A tryptophan sits on one of this target's strands, its broad ring and its backbone both within a binder's reach. The target is a bacterial DUF192 domain-containing protein, and our starting point is a 79-residue minibinder with three helices and a short strand. Every structure and binding outcome here is a computational estimate, and none has been measured.

Here is the target: MILRNSRTGAALAVRVERASTVLGRTRGLLGRSGLPQGEALLLEPCASIHTLFMRFPIDAVFLSRELLVVRAISALRPWRATRFHRGAAMAVELPEGTLARTGTREGDLLELEV

And here is the starting binder: QQMSEEERRELLRLFRRLARLVDEYRRLRRQGADEEEIEEVMREINEAVAEIMALFSQFDDEDVYDIADQLEEVRRLEQ

Predicted structure:
Amino acid sequence: MILRNSRTGAALAVRVERASTVLGRTRGLLGRSGLPQGEALLLEPCASIHTLFMRFPIDAVFLSRELLVVRAISALRPWRATRFHRGAAMAVELPEGTLARTGTREGDLLELEV
Amino acid sequence: QQMSEEERRELLRLFRRLARLVDEYRRLRRQGADEEEIEEVMREINEAVAEIMALFSQFDDEDVYDIADQLEEVRRLEQ
Repeated sequence: MILRNSRTGAALAVRVERASTVLGRTRGLLGRSGLPQGEALLLEPCASIHTLFMRFPIDAVFLSRELLVVRAISALRPWRATRFHRGAAMAVELPEGTLARTGTREGDLLELEV
Repeated sequence: QQMSEEERRELLRLFRRLARLVDEYRRLRRQGADEEEIEEVMREINEAVAEIMALFSQFDDEDVYDIADQLEEVRRLEQ
């Protein structure tokens, strides 16, 4: 699956993986220095995330069911937790710098491409 | 909206629980404990964080909370 910003045309990720559990996500990230470029982790349903088990920063977006960006967080550091974002149906964890590179901001519409 | 004294006590209780769970998680990781033991503590941590964020989300407009700072404050108060 490819995640793309409809407004800018830029791909946020070329390999979007659904995380079946938070534990499975965390185990896959242990010992890494970052999320690999072009990869994304999609958590659904999700309106709040935390980085207590992470050792590197990430970018994050919270999306409505229609893939509207409800909230975008750049460089979310380890040992943080986000508020519960109203209207969020899912969260996507992205490599640090992805939001800036793609020009992605709140109110943007994203697309998931098979 | 302001946090009641009862809600403040509950938040402190939740952070104390989180601090103990984080210490347990670190101990289990250092000892090379069973994956199942580590997963149980991680699950309990996820639950505690979710409860804390549910309370914060009712009273605060902050997007991101520094959990490390909160845990350090809790540890300082218990000394």

That tryptophan is the target's W79. All substitutions are made in the binder, and we compare each mutant with the running best, initially the starting design.

## Mutant 1: R26E and M53W

R26, in the binder's first helix, rests on the target's W79, while M53, in the second, meets its A81 and T82. At a first pass, the predictions say this pair hurts binding, so we keep the start. E26 only grazes the target's F53, and W53 moves onto its R83 and F84. Losing the W79 contact could matter, as could the extra bulk.

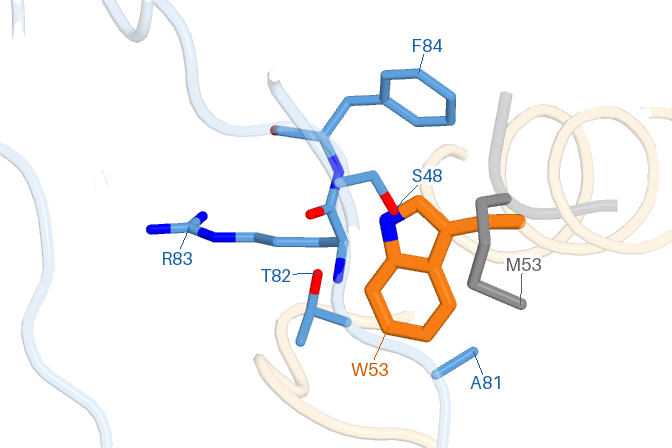
M53W beside the target's A81, T82, R83 and F84, with the old side chain gray, the new one orange and target residues blue. Only one of the repeated predictions is pictured each time, with dashes for its possible hydrogen bonds; the discussion ignores those that don't recur across predictions.

## Mutant 2: D63E and Y65F

The binder's loop residue D63 forms a salt bridge with the target's R71 and a backbone hydrogen bond with its R83. Y65, on the binder's strand, pairs with the backbone of target A81 and leans on R83. As modelled, this mutant may well bind far less tightly than the running best. The binder shifts, E63 has no stable partner, and F65 moves to the target's L76 and R80. Lost strand pairing probably explains the drop.

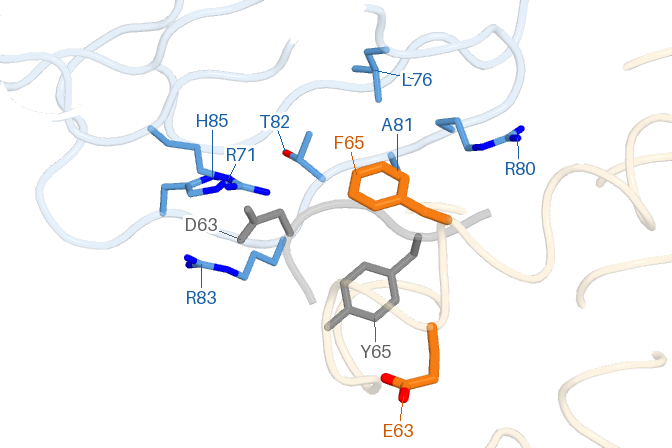
Y65F and D63E near the target's R71, R80, A81 and R83.

## Mutant 3: E39L and A68G

E39, in the second helix, touches the target's L23 and forms a salt bridge with its R27. A68, in the third, touches target W79. Predicted affinity goes up, and we carry both substitutions forward. L39 lies against L23 and R27, while G68 makes a backbone hydrogen bond with W79. Leucine may suit that partly greasy surface, and glycine may let the backbones approach, but we cannot divide the credit.

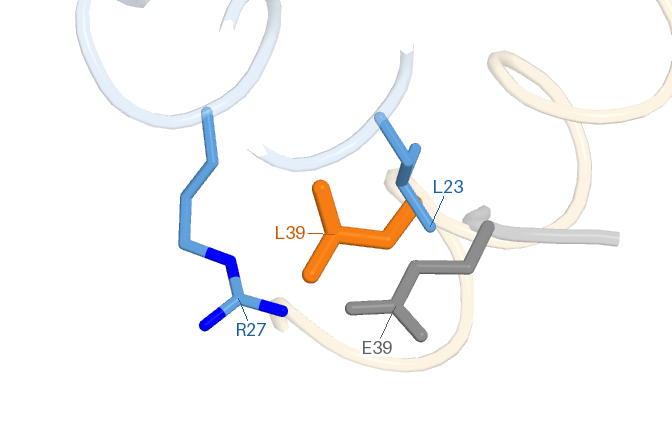
E39L with the target's L23 and R27.

## Mutant 4: L39V and N46L

Now we change that leucine, on the target's L23 and R27, along with second-helix N46, which touches target V22 and hydrogen bonds to target H50. The expected effect on affinity is detrimental. V39 keeps both partners, and L46 sits against the target's H50 and F53. Leucine's side chain cannot hydrogen bond, a plausible cost beside histidine.

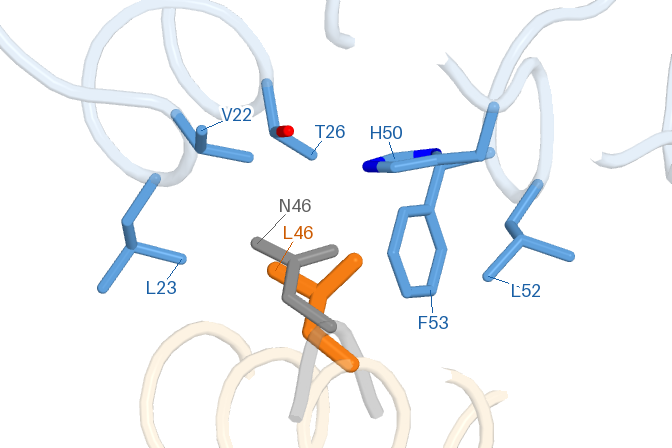
N46L among the target's V22, H50 and F53.

## Mutant 5: D63E and I67M

D63 holds the target's R71 and R83. I67, starting the third helix, nestles against its L52, R80 and A81 and bonds to the W79 backbone. Taken together, these substitutions appear to disfavor binding in the model. Yet E63 adds the target's I73 and H85, and M67 adds packing on W79. The binder's G68 loses its hydrogen bond to W79, which may outweigh those gains.

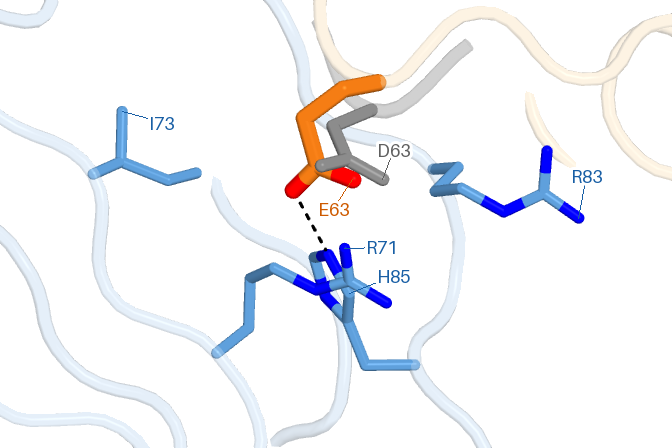
D63E with the target's R71, I73, R83 and H85.

## Mutant 6: M53A

The binder's M53 currently touches the target's A81, T82 and F84. This substitution seems to help predicted binding, and it joins the running best. A53 retains only F84, but the binder's V22, L39 and Y65 gain contacts with the target's F53, T26 and T82, respectively. A small side chain probably lets the surfaces settle together, consistent with tryptophan's showing earlier.

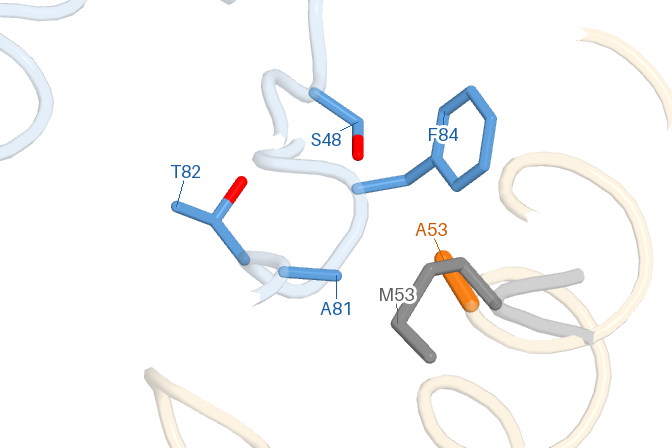
M53A facing the target's A81, T82 and F84.

## Mutant 7: V49E and S57E

Along the second helix, V49 touches the target's H50, and S57 hydrogen bonds to the backbone of its F84. We expect this mutant may well bind much less tightly than the running best. No reliable bound arrangement emerges. Partly burying two negative charges could be costly, though we have no contacts to check that against.

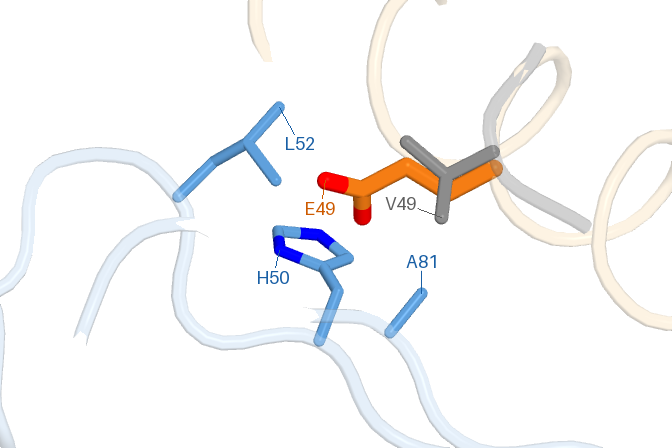
V49E laid onto the earlier design's pose, near the target's H50, L52 and A81.

## Mutant 8: S57T and D63E

S57 bonds to the target's F84 backbone, and D63 engages its R71 and R83. Predicted affinity rises, and both substitutions go forward. T57 keeps its bond and adds packing and a backbone hydrogen bond with R83. E63 keeps the aspartate's interactions, reaches the target's I73 and hydrogen bonds to its H85. Threonine's methyl and glutamate's length may both help, but D63E has also appeared in two losing mutants, so context matters.

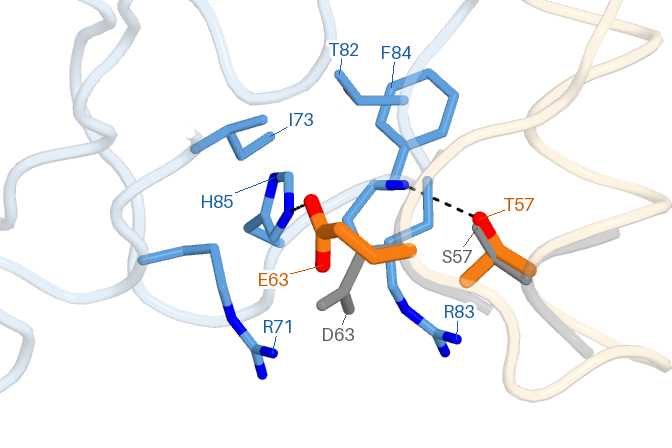
D63E and S57T with the target's R71, I73, R83, F84 and H85.

## Mutant 9: R26S and I67M

By now the binder's R26 only brushes the target's W79, while I67 still sits among its L52, R80 and A81. The expected effect on affinity is essentially none, so the running best stands. S26 has no lasting contact, and M67 keeps isoleucine's partners while adding packing on W79. The arginine looks dispensable, and methionine seems tolerable in this setting.

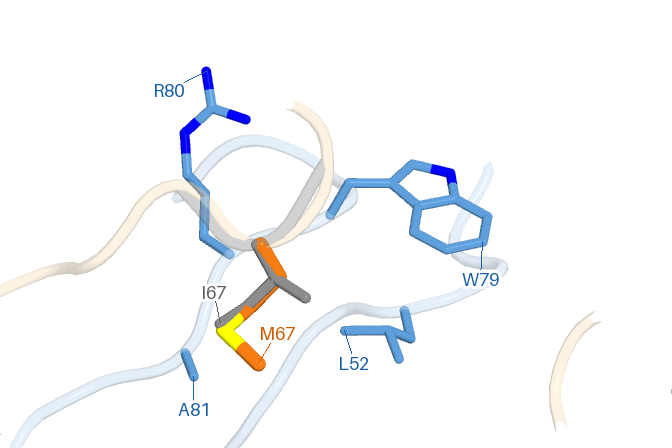
I67M among the target's L52, W79, R80 and A81.

## Mutant 10: Y65L and D66Q

On the binder's strand, Y65 pairs with target A81 and covers T82 and R83, while D66 forms a salt bridge with target R80. In the prediction, this combination appears to disfavor binding strongly. L65 keeps only the backbone bond, and Q66 still touches and hydrogen bonds to R80, but without a charge. Losing the ring, the salt bridge or both is the likely cause.

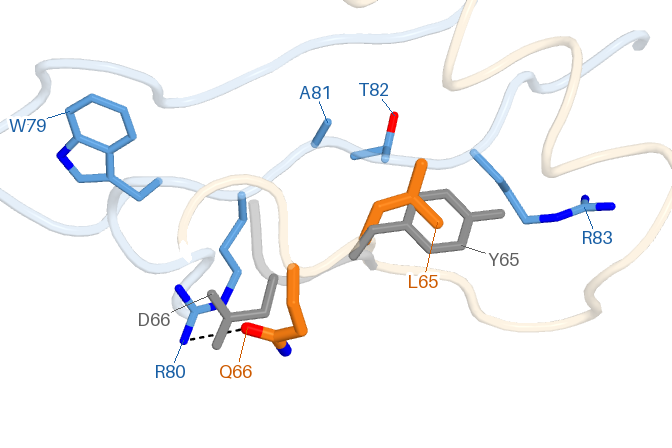
Y65L and D66Q along the target's R80, A81, T82 and R83.

## Mutant 11: L39A and E63M

L39 spans the target's L23, T26 and R27, and E63 engages its R71, I73, R83 and H85. Our quick computed verdict is that the pair seems to hurt binding. A39 reaches only L23. M63 still touches R71 and bonds to the R83 backbone, but loses the salt bridge and H85. Size may matter at the first position and charge at the second.

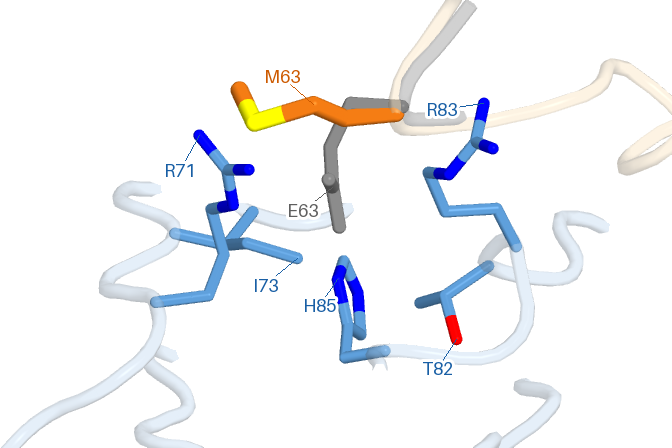
E63M near the target's R71, R83 and H85.

## Mutant 12: I45H and E63D

I45, in the second helix, lies against the target's F53, and E63 reaches from its R71 to its I73 and H85. This mutant is predicted to bind far less tightly than the running best. H45 still touches F53. D63 keeps the salt bridge but loses I73 and the hydrogen bond to H85. Shorter reach may contribute, as may a polar histidine against a hydrophobic ring.

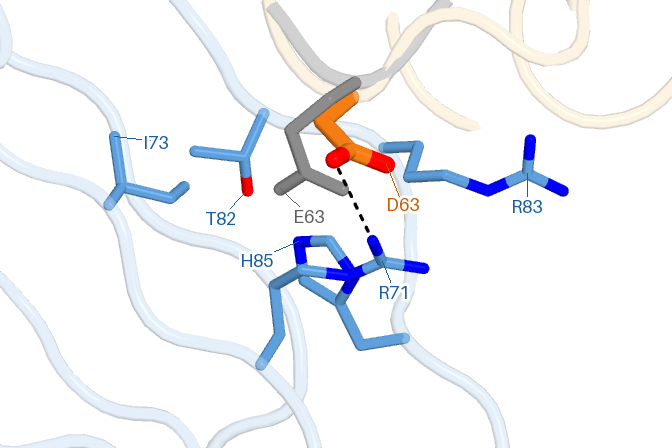
E63D with the target's R71, I73, R83 and H85.

## Mutant 13: Y65F

Here we remove just the hydroxyl from Y65, which meets the target's A81, T82 and R83. Predicted affinity stays about the same, and we keep tyrosine. F65 preserves all three contacts, so the ring seems sufficient. The large drop in mutant 2 therefore probably reflects that combination and background.

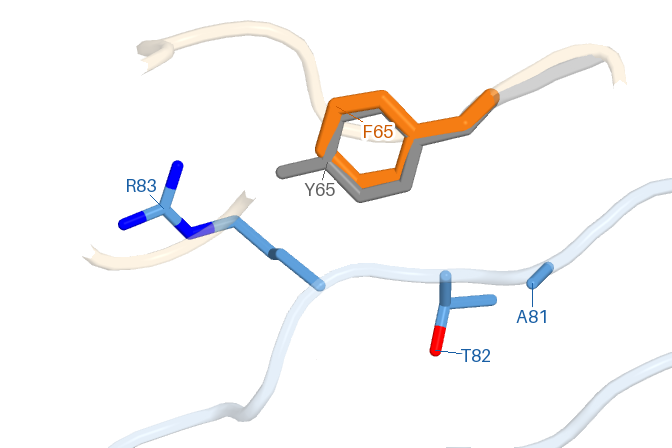
Y65F over the target's A81, T82 and R83.

## Mutant 14: A50K and T57W

In the second helix, A50 skims the target's F84, while T57 bonds with its R83 and F84. The modelled effect on affinity is unfavorable. K50 finds no steady partner, and W57 lies on the target's A81, T82 and R83 without threonine's hydrogen bonds. The binder's D60 and E62 also lose backbone bonds to R83, suggesting that the big ring disrupts a polar network.

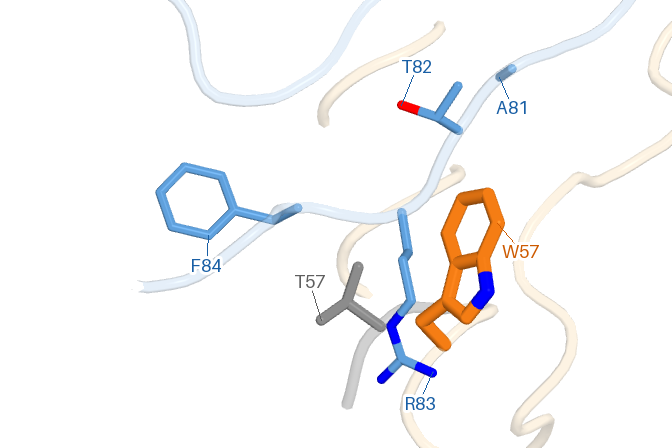
T57W beside the target's A81, T82, R83 and F84.

## Mutant 15: L39M and L71A

L39 covers the target's L23, T26 and R27, and L71, in the third helix, rests on its W79. Together, the substitutions appear to weaken predicted binding greatly. M39 loses T26, and A71 makes no stable contact. Uncovering the tryptophan is a plausible cost, though methionine may share the blame.

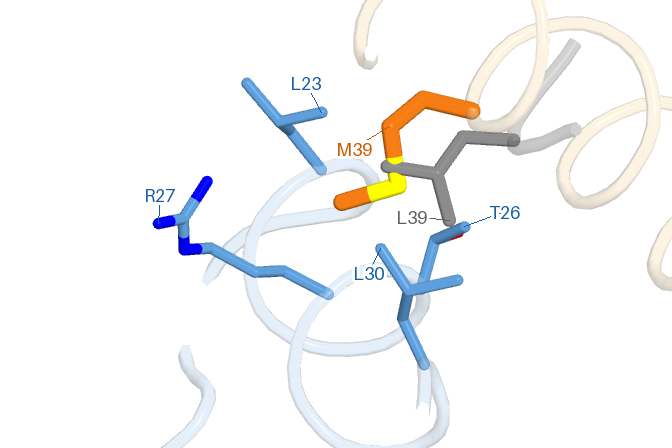
L39M facing the target's L23, T26 and R27.

## Mutant 16: L18P and Y65S

L18, in the first helix, touches the target's L52, and Y65 lies along its A81, T82 and R83. On a quick look, the pair seems to hurt predicted binding badly. The model cannot place the binder with confidence. Proline tends to break helices, and serine removes the ring, so either could be responsible.

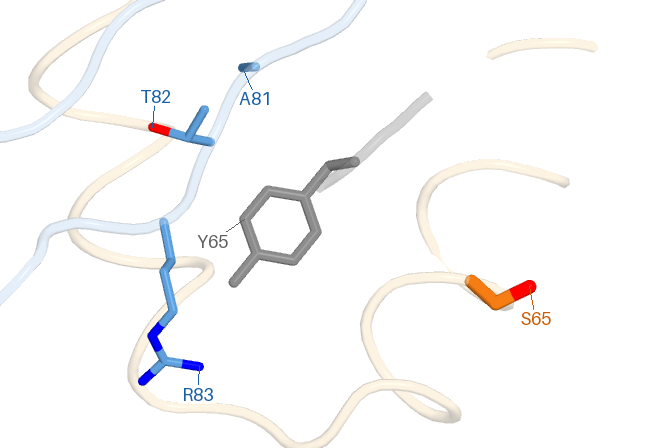
Y65S laid onto the earlier design's pose, by the target's A81, T82 and R83.

## Mutant 17: D66K

The binder's D66 packs against the target's R80 and forms a salt bridge with it. Taken alone, this substitution may well leave binding far weaker than in the running best, by the model's estimate. No dependable docking is found. Lysine would put a positive charge beside arginine, probably turning attraction into repulsion.

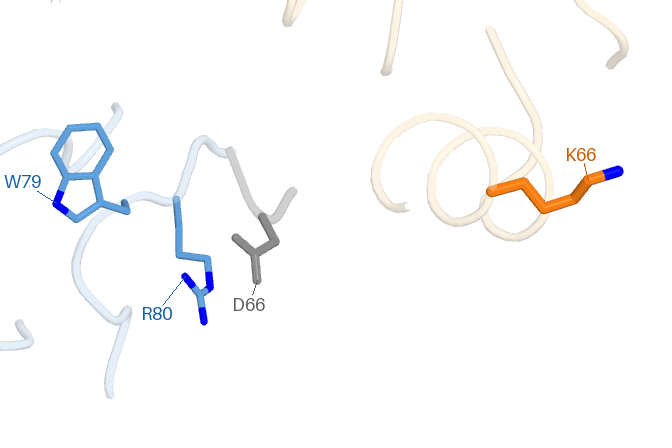
D66K laid onto the earlier design's pose, by the target's W79 and R80.

## Mutant 18: V22N and A53N

The binder's first-helix V22 touches the target's F53 and W79, and its A53 touches target F84. Predicted affinity falls steeply. N22 still meets both rings, and N53 adds hydrogen bonds to target S48 and the T82 backbone, but the binder's T57 loses its hold on R83. A polar amide probably suits those rings poorly, and asparagine may crowd the space alanine leaves.

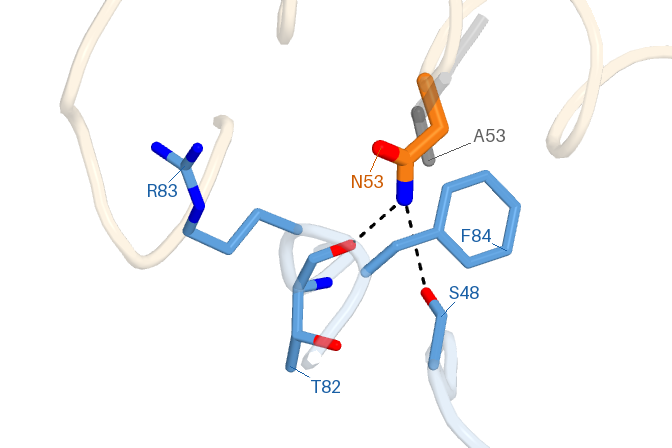
A53N among the target's S48, T82, R83 and F84.

## What this target wants

The best design overall is mutant 8, carrying E39L, M53A, S57T, D63E and A68G. It is predicted to bind far better than the start, with a confidently modelled interface.

Its sequence is: QQMSEEERRELLRLFRRLARLVDEYRRLRRQGADEEEILEVMREINEAVAEIAALFTQFDDEEVYDIGDQLEEVRRLEQ

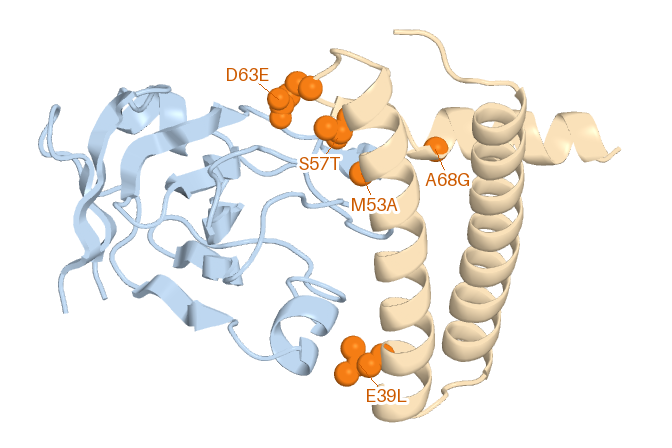
The whole final complex, with the target pale blue, the binder pale orange and side chains that differ from the start as orange spheres.

The predictions favor a binder whose backbone, from 63 to 68, pairs with the target's W79, A81 and R83. Along that stretch they favor glutamate at 63 for the target's R71 and H85, an aromatic ring at 65, aspartate at 66 for its R80, a hydrophobic side chain at 67 and glycine at 68.

On the binder's helices, they favor hydrophobic residues at 18, 22, 45, 49 and 71 against the target's H50, L52, F53 and W79, with leucine at 39 against its L23, T26 and R27. Asparagine at 46 and threonine at 57 supply hydrogen bonds, and 53 does best as a small alanine.

They warn against a positive charge at 66, bulk at 53 or 57, polar groups on the hydrophobic contacts and proline within a helix. Most of these preferences come from paired substitutions, so the firmest are the three tested alone: alanine over methionine at 53, either tyrosine or phenylalanine at 65, and aspartate over lysine at 66.